Student: A lone arginine stands among the many acidic residues of this site on a bacterial 8-oxo-dGTP diphosphatase. The target sequence is: MAERFLQPDGHLHGVVVACQRADGRWLMIRRSSSVPAPLKVCFPGGALDEGEDQETTLVREMQEELGAIVEPIQCVWNHRWPDRALTLWGWLAELKSTTLTPSPDEVHEILWLSETEALSHPDVLPNTDKFLAALRQAMG

The starting antibody Fv is: VH: EVQLVESGGGLVQPGGSLRLSCAASGFTFSNYRMSWVRQAPGKGLEWVSLIYFNGKTYYADSVKGRFIISRDNSKNTLYLQMNSLRAEDTAVYYCARVKSGMKMAVWGQGTTVTVSS VL: DIQLTQSPSFLSASVGDRVTITCRASQGNIYSSAWYQQKPGKAPKLLIYGADYLYSGVPSRFSGSGSGTEFKLTISSLQPEDFATYYCQQGVRGGGATFGQGTRLEIK

Structure prediction before any mutation:
């Protein structure tokens, strides 16, 4: 029996992925000008496709967006908007790649930000603070 | 420049086999899912098959058991092995690069397969 | 399985007209939806994805809308180069996609 994220019409599930460098900085992106929330700063990730589980989506999105090979570690956070039928799942993952190849259609630039830099960034997406707090708690 | 180029189409008898290739350039092929989509003469688009960068595959019911999608990431090439061909498999076959939501922004020019006795 | 039905199947219109093409899914997820334009002898071109996001380089006269199982493509002021066949698409359970039957748009 396989767990599946069956998405009724109008419901969206997504993942955001946190990879930390040895100096404590997080792998983040500035979104391209041609995607939703253009030019905002966020953790990489994306929506589950039909029949995907969260780990499959996480690995796929990191490879598509950044050419990043990652290993999922644990889900540390979720946030649900019942009035929007939207659920976001926050994952800690280990970056296995030494070179990143960002997709210019989706990623304007790669950013390595400390927690403090991310929280004070003028373009950071809402709820980044909540995911960062969950990461700190899981690692502490 | 991002480019996909199909080859290997031709005339084949019913029950025959044919192997299509799709050569990719201008992007990191191993980072993407790839798909085949076909179009019979005068008809609409029909999705055929999908392959993940790690080799997981999916097929339309109309081709399941007869067609085999594969990829060689070291050669930047996508393949479609078509066996037990039928007249209704006659179509232009396109390869396409796939992103989240089954979005296909990059297509090849197509290669024509004609199955006729 | 998801079935997509486009309406109309054929549309005759004049340059400057506003046209709307509708795609209905038997079920599905609007976030996996897309609209494509295809001219004879050419591969399809992506216009709209995720119901209402305009793909890069597509003219702003194209727009998408939709919720639930119904999606629409609108061309606000038809141009000569817009005469083509249009297809809607959704992702399906099991990792693939399905396309609508197409709408042929011709000059009146």

Tutor: That arginine is R60, and the acids include D49, E64, D105 and E106. Target residues take no prefix, while H: and L: mark the binder's heavy and light chains, each numbered sequentially. All structures and binding effects here are computed predictions, not laboratory measurements.

Student: H:N31, in CDR-H1, rests against Q63 and hydrogen-bonds to T101. Does H:N31W make a weaker binder?

Tutor: Yes, it is predicted to be weaker, so the starting design remains the template, our best so far. No reliable pose emerges. Tryptophan may be too bulky for a spot where a small amide makes a polar contact.

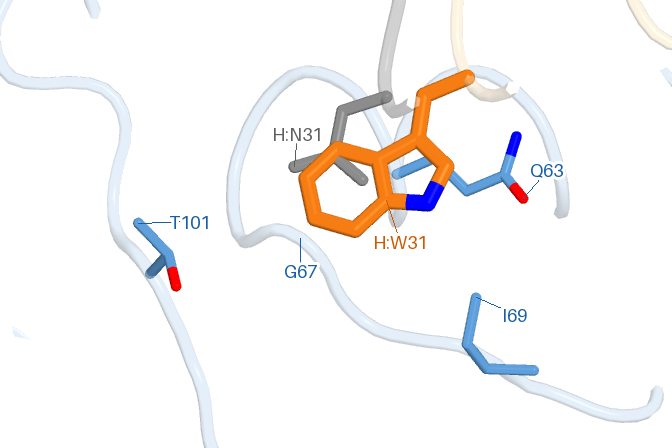
H:N31W is shown near Q63 and T101, with the old side chain gray, the new one orange and target residues blue. These views use one predicted model apiece and draw its polar contacts as dashes; the description keeps to bonds found in a majority of the models.

Student: H:G101, in CDR-H3, hydrogen-bonds to D49 through its backbone. Should I prioritize H:G101L?

Tutor: Yes, predicted binding rises, and this becomes the template. Leucine keeps the backbone bond and adds packing against A47, probably filling space that glycine leaves empty. The pose also shifts: H:Y32 gains a hydrogen bond to S103, and H:F53 leaves V59.

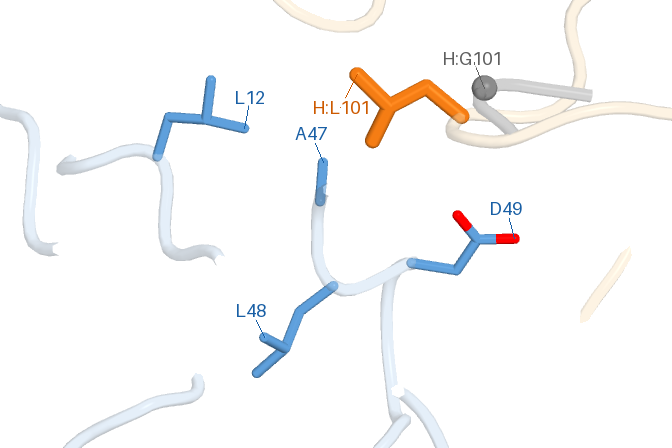
H:G101L is shown with L12, A47, L48 and D49.

Student: L:N29, in CDR-L1, lies against the target's L6. Is L:N29L tighter or looser than the template?

Tutor: Far looser in the prediction, so asparagine stays. The binder cannot be placed with confidence. Leucine beside leucine sounds attractive, but the loop may depend on asparagine's polarity or backbone preferences.

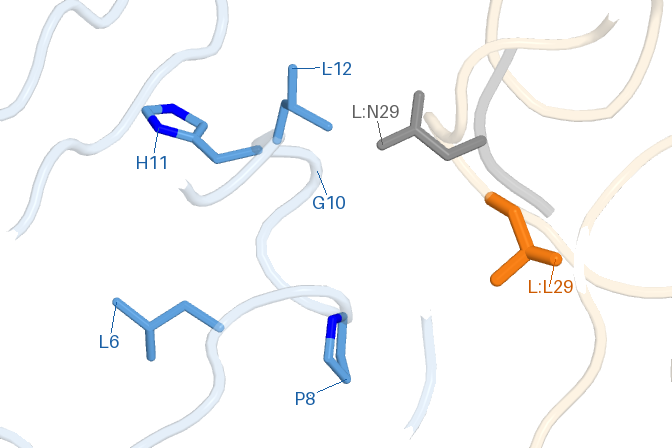
L:N29L is shown with the target's L6, H11 and L12.

Student: H:Y32, in CDR-H1, now has that hydrogen bond to S103. Does H:Y32H weaken binding?

Tutor: It is predicted to strengthen it, in fact, and is carried forward. Histidine only grazes E64 and S103, and the backbone bond from H:S30 to Q63 goes. However, L:N29 gains a hydrogen bond to the backbone of the target's H11, and L:Y31 packs against L12 and A85. The smaller ring may let the light chain settle better.

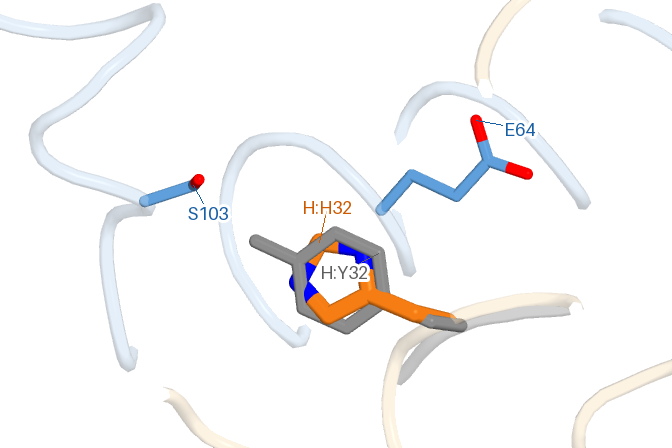
H:Y32H is shown beside E64 and S103.

Student: H:F53, in CDR-H2, leans on R60 and Q63. Does H:F53A deserve priority?

Tutor: It does; computed binding improves, and the template takes the mutation. Alanine hardly reaches Q63, but H:S30 recovers its backbone bond there, and L:R93 meets the target's L6. Perhaps the phenyl ring keeps neighbouring residues from seating well.

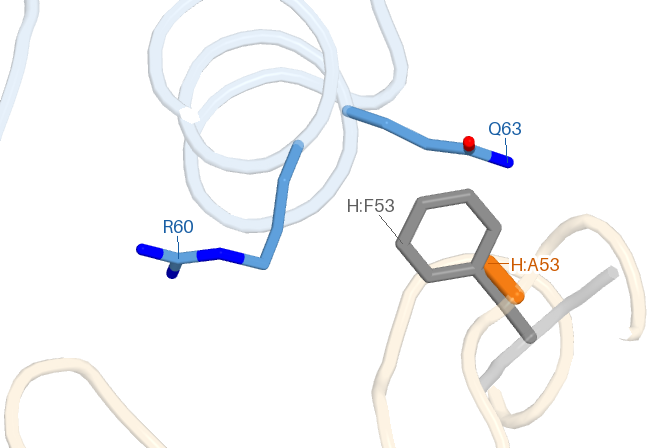
H:F53A is shown beside R60 and Q63.

Student: L:V92, in CDR-L3, just brushes E50. Is the L:V92S design tighter or looser?

Tutor: Neither; predicted affinity roughly matches the template, which keeps valine. Serine brushes E50 too, while L:R93 loses its contact with L6. Neither small side chain seems to contribute much.

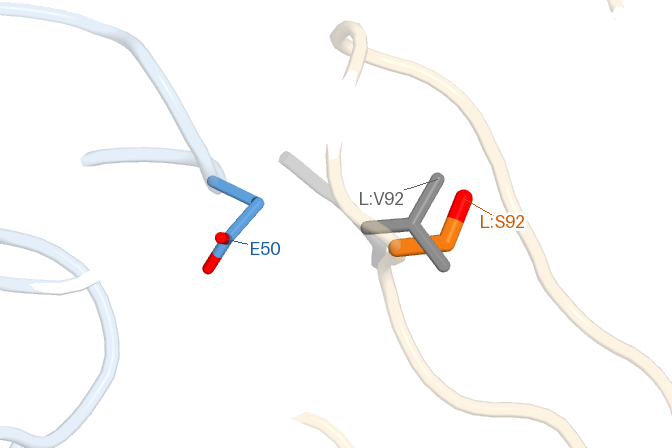
L:V92S is shown near E50.

Student: L:Y55, in CDR-L2, has no consistent contact with the target. Would L:Y55F make the binder weaker?

Tutor: No, it is modelled as about equivalent, and the template stands. Phenylalanine makes no lasting contact either, and L:R93 again slips off L6. The hydroxyl appears to have no job at the interface.

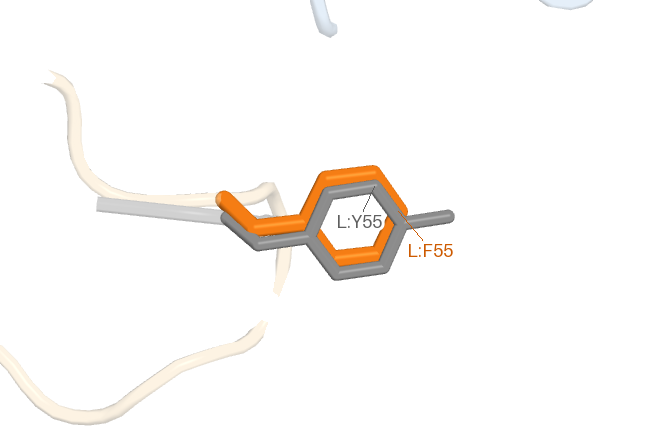
L:Y55F is shown with no target residue close enough to draw.

Student: Back at L:V92, with its glancing contact to E50, should I prioritize L:V92Y?

Tutor: No, expected binding falls, so valine remains. Tyrosine still only skims E50, and L:R93 loses L6. Serine causes that same loss without a penalty, so the contacts don't explain the drop.

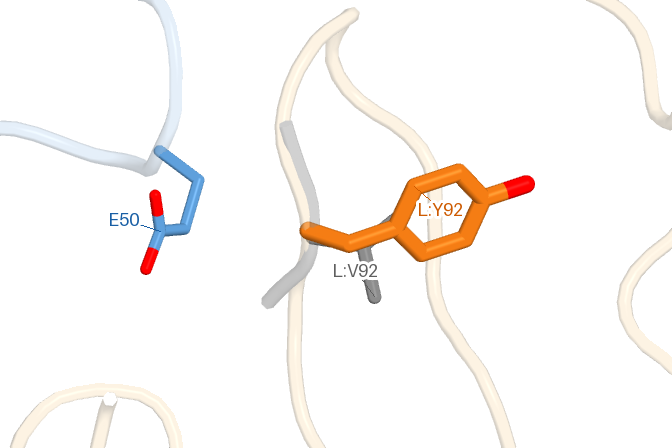
L:V92Y is shown near E50.

Student: The framework residue L:Y49 sits against P36 in the template. Does L:Y49P bind more tightly or more loosely?

Tutor: More loosely, by prediction, and it is set aside. Proline finds no stable contact, the pose moves, and L:N29 loses its bond to the H11 backbone. Losing the aromatic ring could be responsible, as could proline's constraint on the backbone just before CDR-L2.

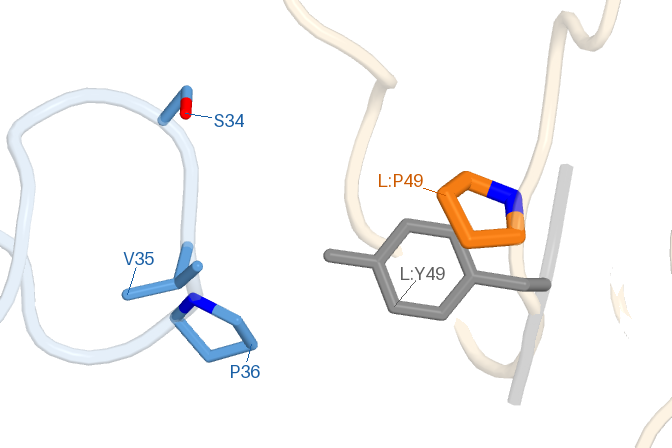
L:Y49P is shown with S34, V35 and P36.

Student: H:V98, in CDR-H3, scarcely reaches E64, and L:R93, in CDR-L3, rests on the target's L6. Is H:V98K/L:R93G a weaker binder?

Tutor: It is predicted to be stronger, and both mutations enter the template. H:K98 forms a salt bridge with D49, while L:G93 only grazes E50. A new positive charge plausibly suits this acidic patch, but the mutations arrive together, so neither can take the credit alone.

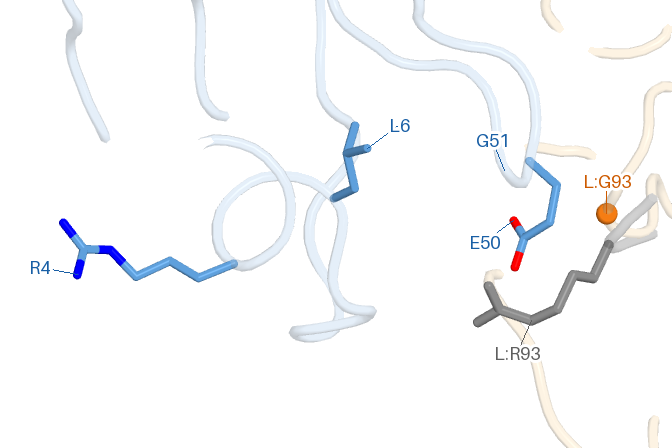
L:R93G is shown with the target's R4, L6, E50 and G51.

Student: L:Y31, in CDR-L1, packs against the target's L12. Should L:Y31F be high on my list?

Tutor: There is no particular reason; predicted binding is about unchanged, and tyrosine stays. Phenylalanine contacts both H11 and L12, and the hydroxyl seems dispensable.

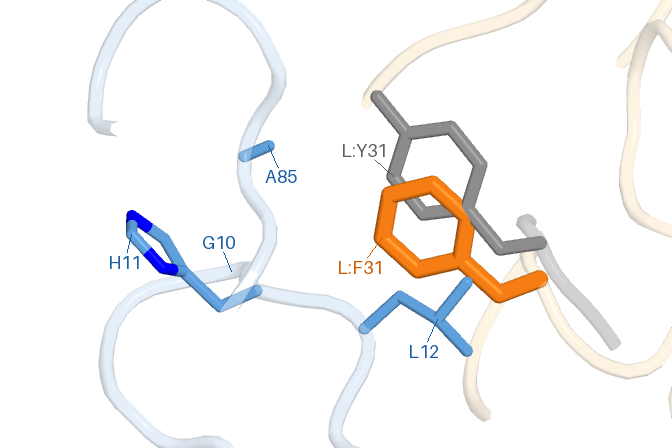
L:Y31F is shown with the target's G10, H11, L12 and A85.

Student: H:N31 still contacts Q63 and T101, while H:Y52, in CDR-H2, hydrogen-bonds to E52 and lies against R60. Is H:N31I/H:Y52L tighter or looser than the template?

Tutor: Much looser, as computed, so neither mutation is kept. There is no trustworthy pose to inspect. Both new side chains lack hydrogen-bonding groups, which probably suits this polar surface poorly, though their separate effects are unknown.

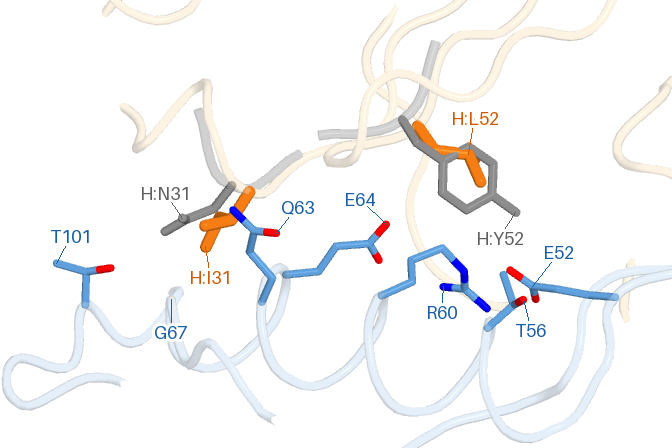
H:N31I/H:Y52L is laid onto the earlier design's pose, near E52, R60, Q63 and T101.

Student: What about removing the ring that L:Y31 rests on L12? Does L:Y31G weaken binding?

Tutor: No, the prediction is about level, and the template is unchanged. Glycine makes only faint contact with F5, L6 and E50. Since tyrosine, phenylalanine and glycine fare alike, the packing on L12 seems to be worth little.

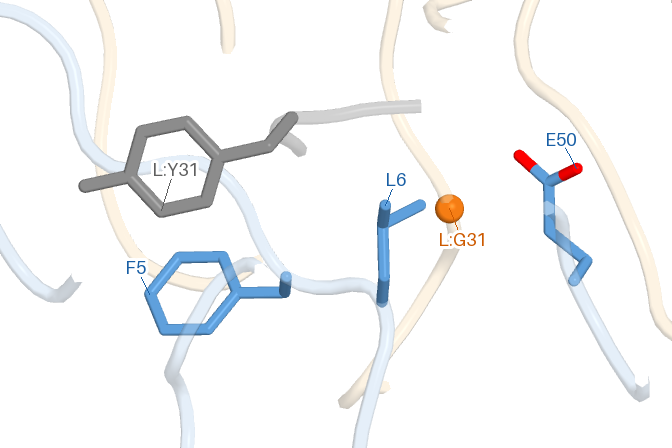
L:Y31G is shown near the target's F5, L6 and E50, with the old binder laid onto the new pose.

Student: H:K99, in CDR-H3, forms salt bridges with D105 and E106 and also packs against E106. Should I prioritize H:K99L?

Tutor: No, predicted binding falls sharply, and lysine stays. Leucine only skims D49, E64 and E106, and H:K98 loses its bridge to D49. H:S100 gains a hydrogen bond to R60 and H:K103 a bridge to E106, but these don't compensate. The acidic pair likely needs a positive charge at this particular position.

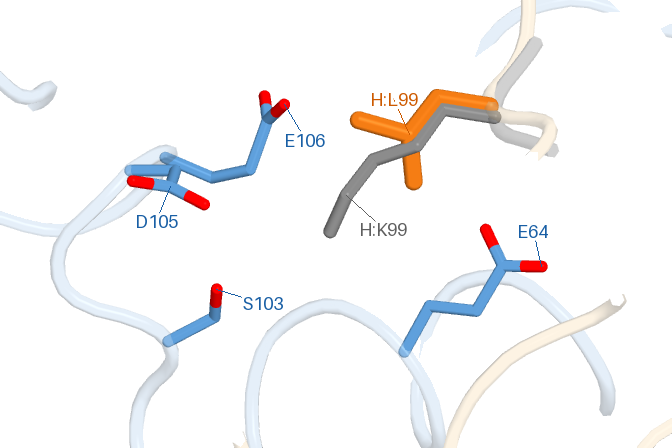
H:K99L is shown with E64, S103, D105 and E106.

Student: Which design is best overall?

Tutor: The one carrying H:Y32H/H:F53A/H:V98K/H:G101L/L:R93G. It is predicted to bind far better than the start, with a confidently modelled interface. Its sequence is: VH: EVQLVESGGGLVQPGGSLRLSCAASGFTFSNHRMSWVRQAPGKGLEWVSLIYANGKTYYADSVKGRFIISRDNSKNTLYLQMNSLRAEDTAVYYCARKKSLMKMAVWGQGTTVTVSS VL: DIQLTQSPSFLSASVGDRVTITCRASQGNIYSSAWYQQKPGKAPKLLIYGADYLYSGVPSRFSGSGSGTEFKLTISSLQPEDFATYYCQQGVGGGGATFGQGTRLEIK

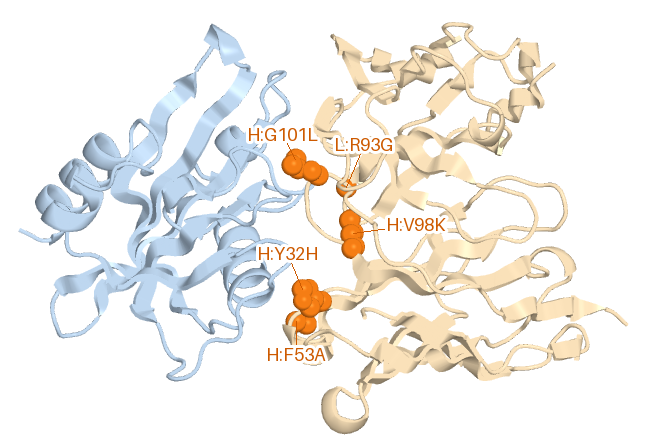
The whole final complex is shown with the target pale blue, the binder pale orange and side chains that differ from the start as orange spheres.

Student: So what does this target want from a binder?

Tutor: The predictions favor positive heavy-chain residues facing its acids. The clearest case is H:K99 at D105 and E106. In the final model, H:R97 also pairs with D105, H:K98 with D49, and H:R33 with D49 and E64 despite lying near R60, though no design isolates those three.

Around these charges, they favor hydrogen-bonding side chains: H:N31 for T101, H:Y52 for E52 and, untested, H:S100 for E61. Leucine suits H:101, where it ends up against L12 and A47, while the smaller histidine at H:32 and alanine at H:53 beat the original rings. L:31 and L:55 tolerate the mutations tried.

They argue against trading H:K99, H:N31 or L:N29 for hydrophobic residues, putting tyrosine at L:92, or replacing L:Y49 with proline.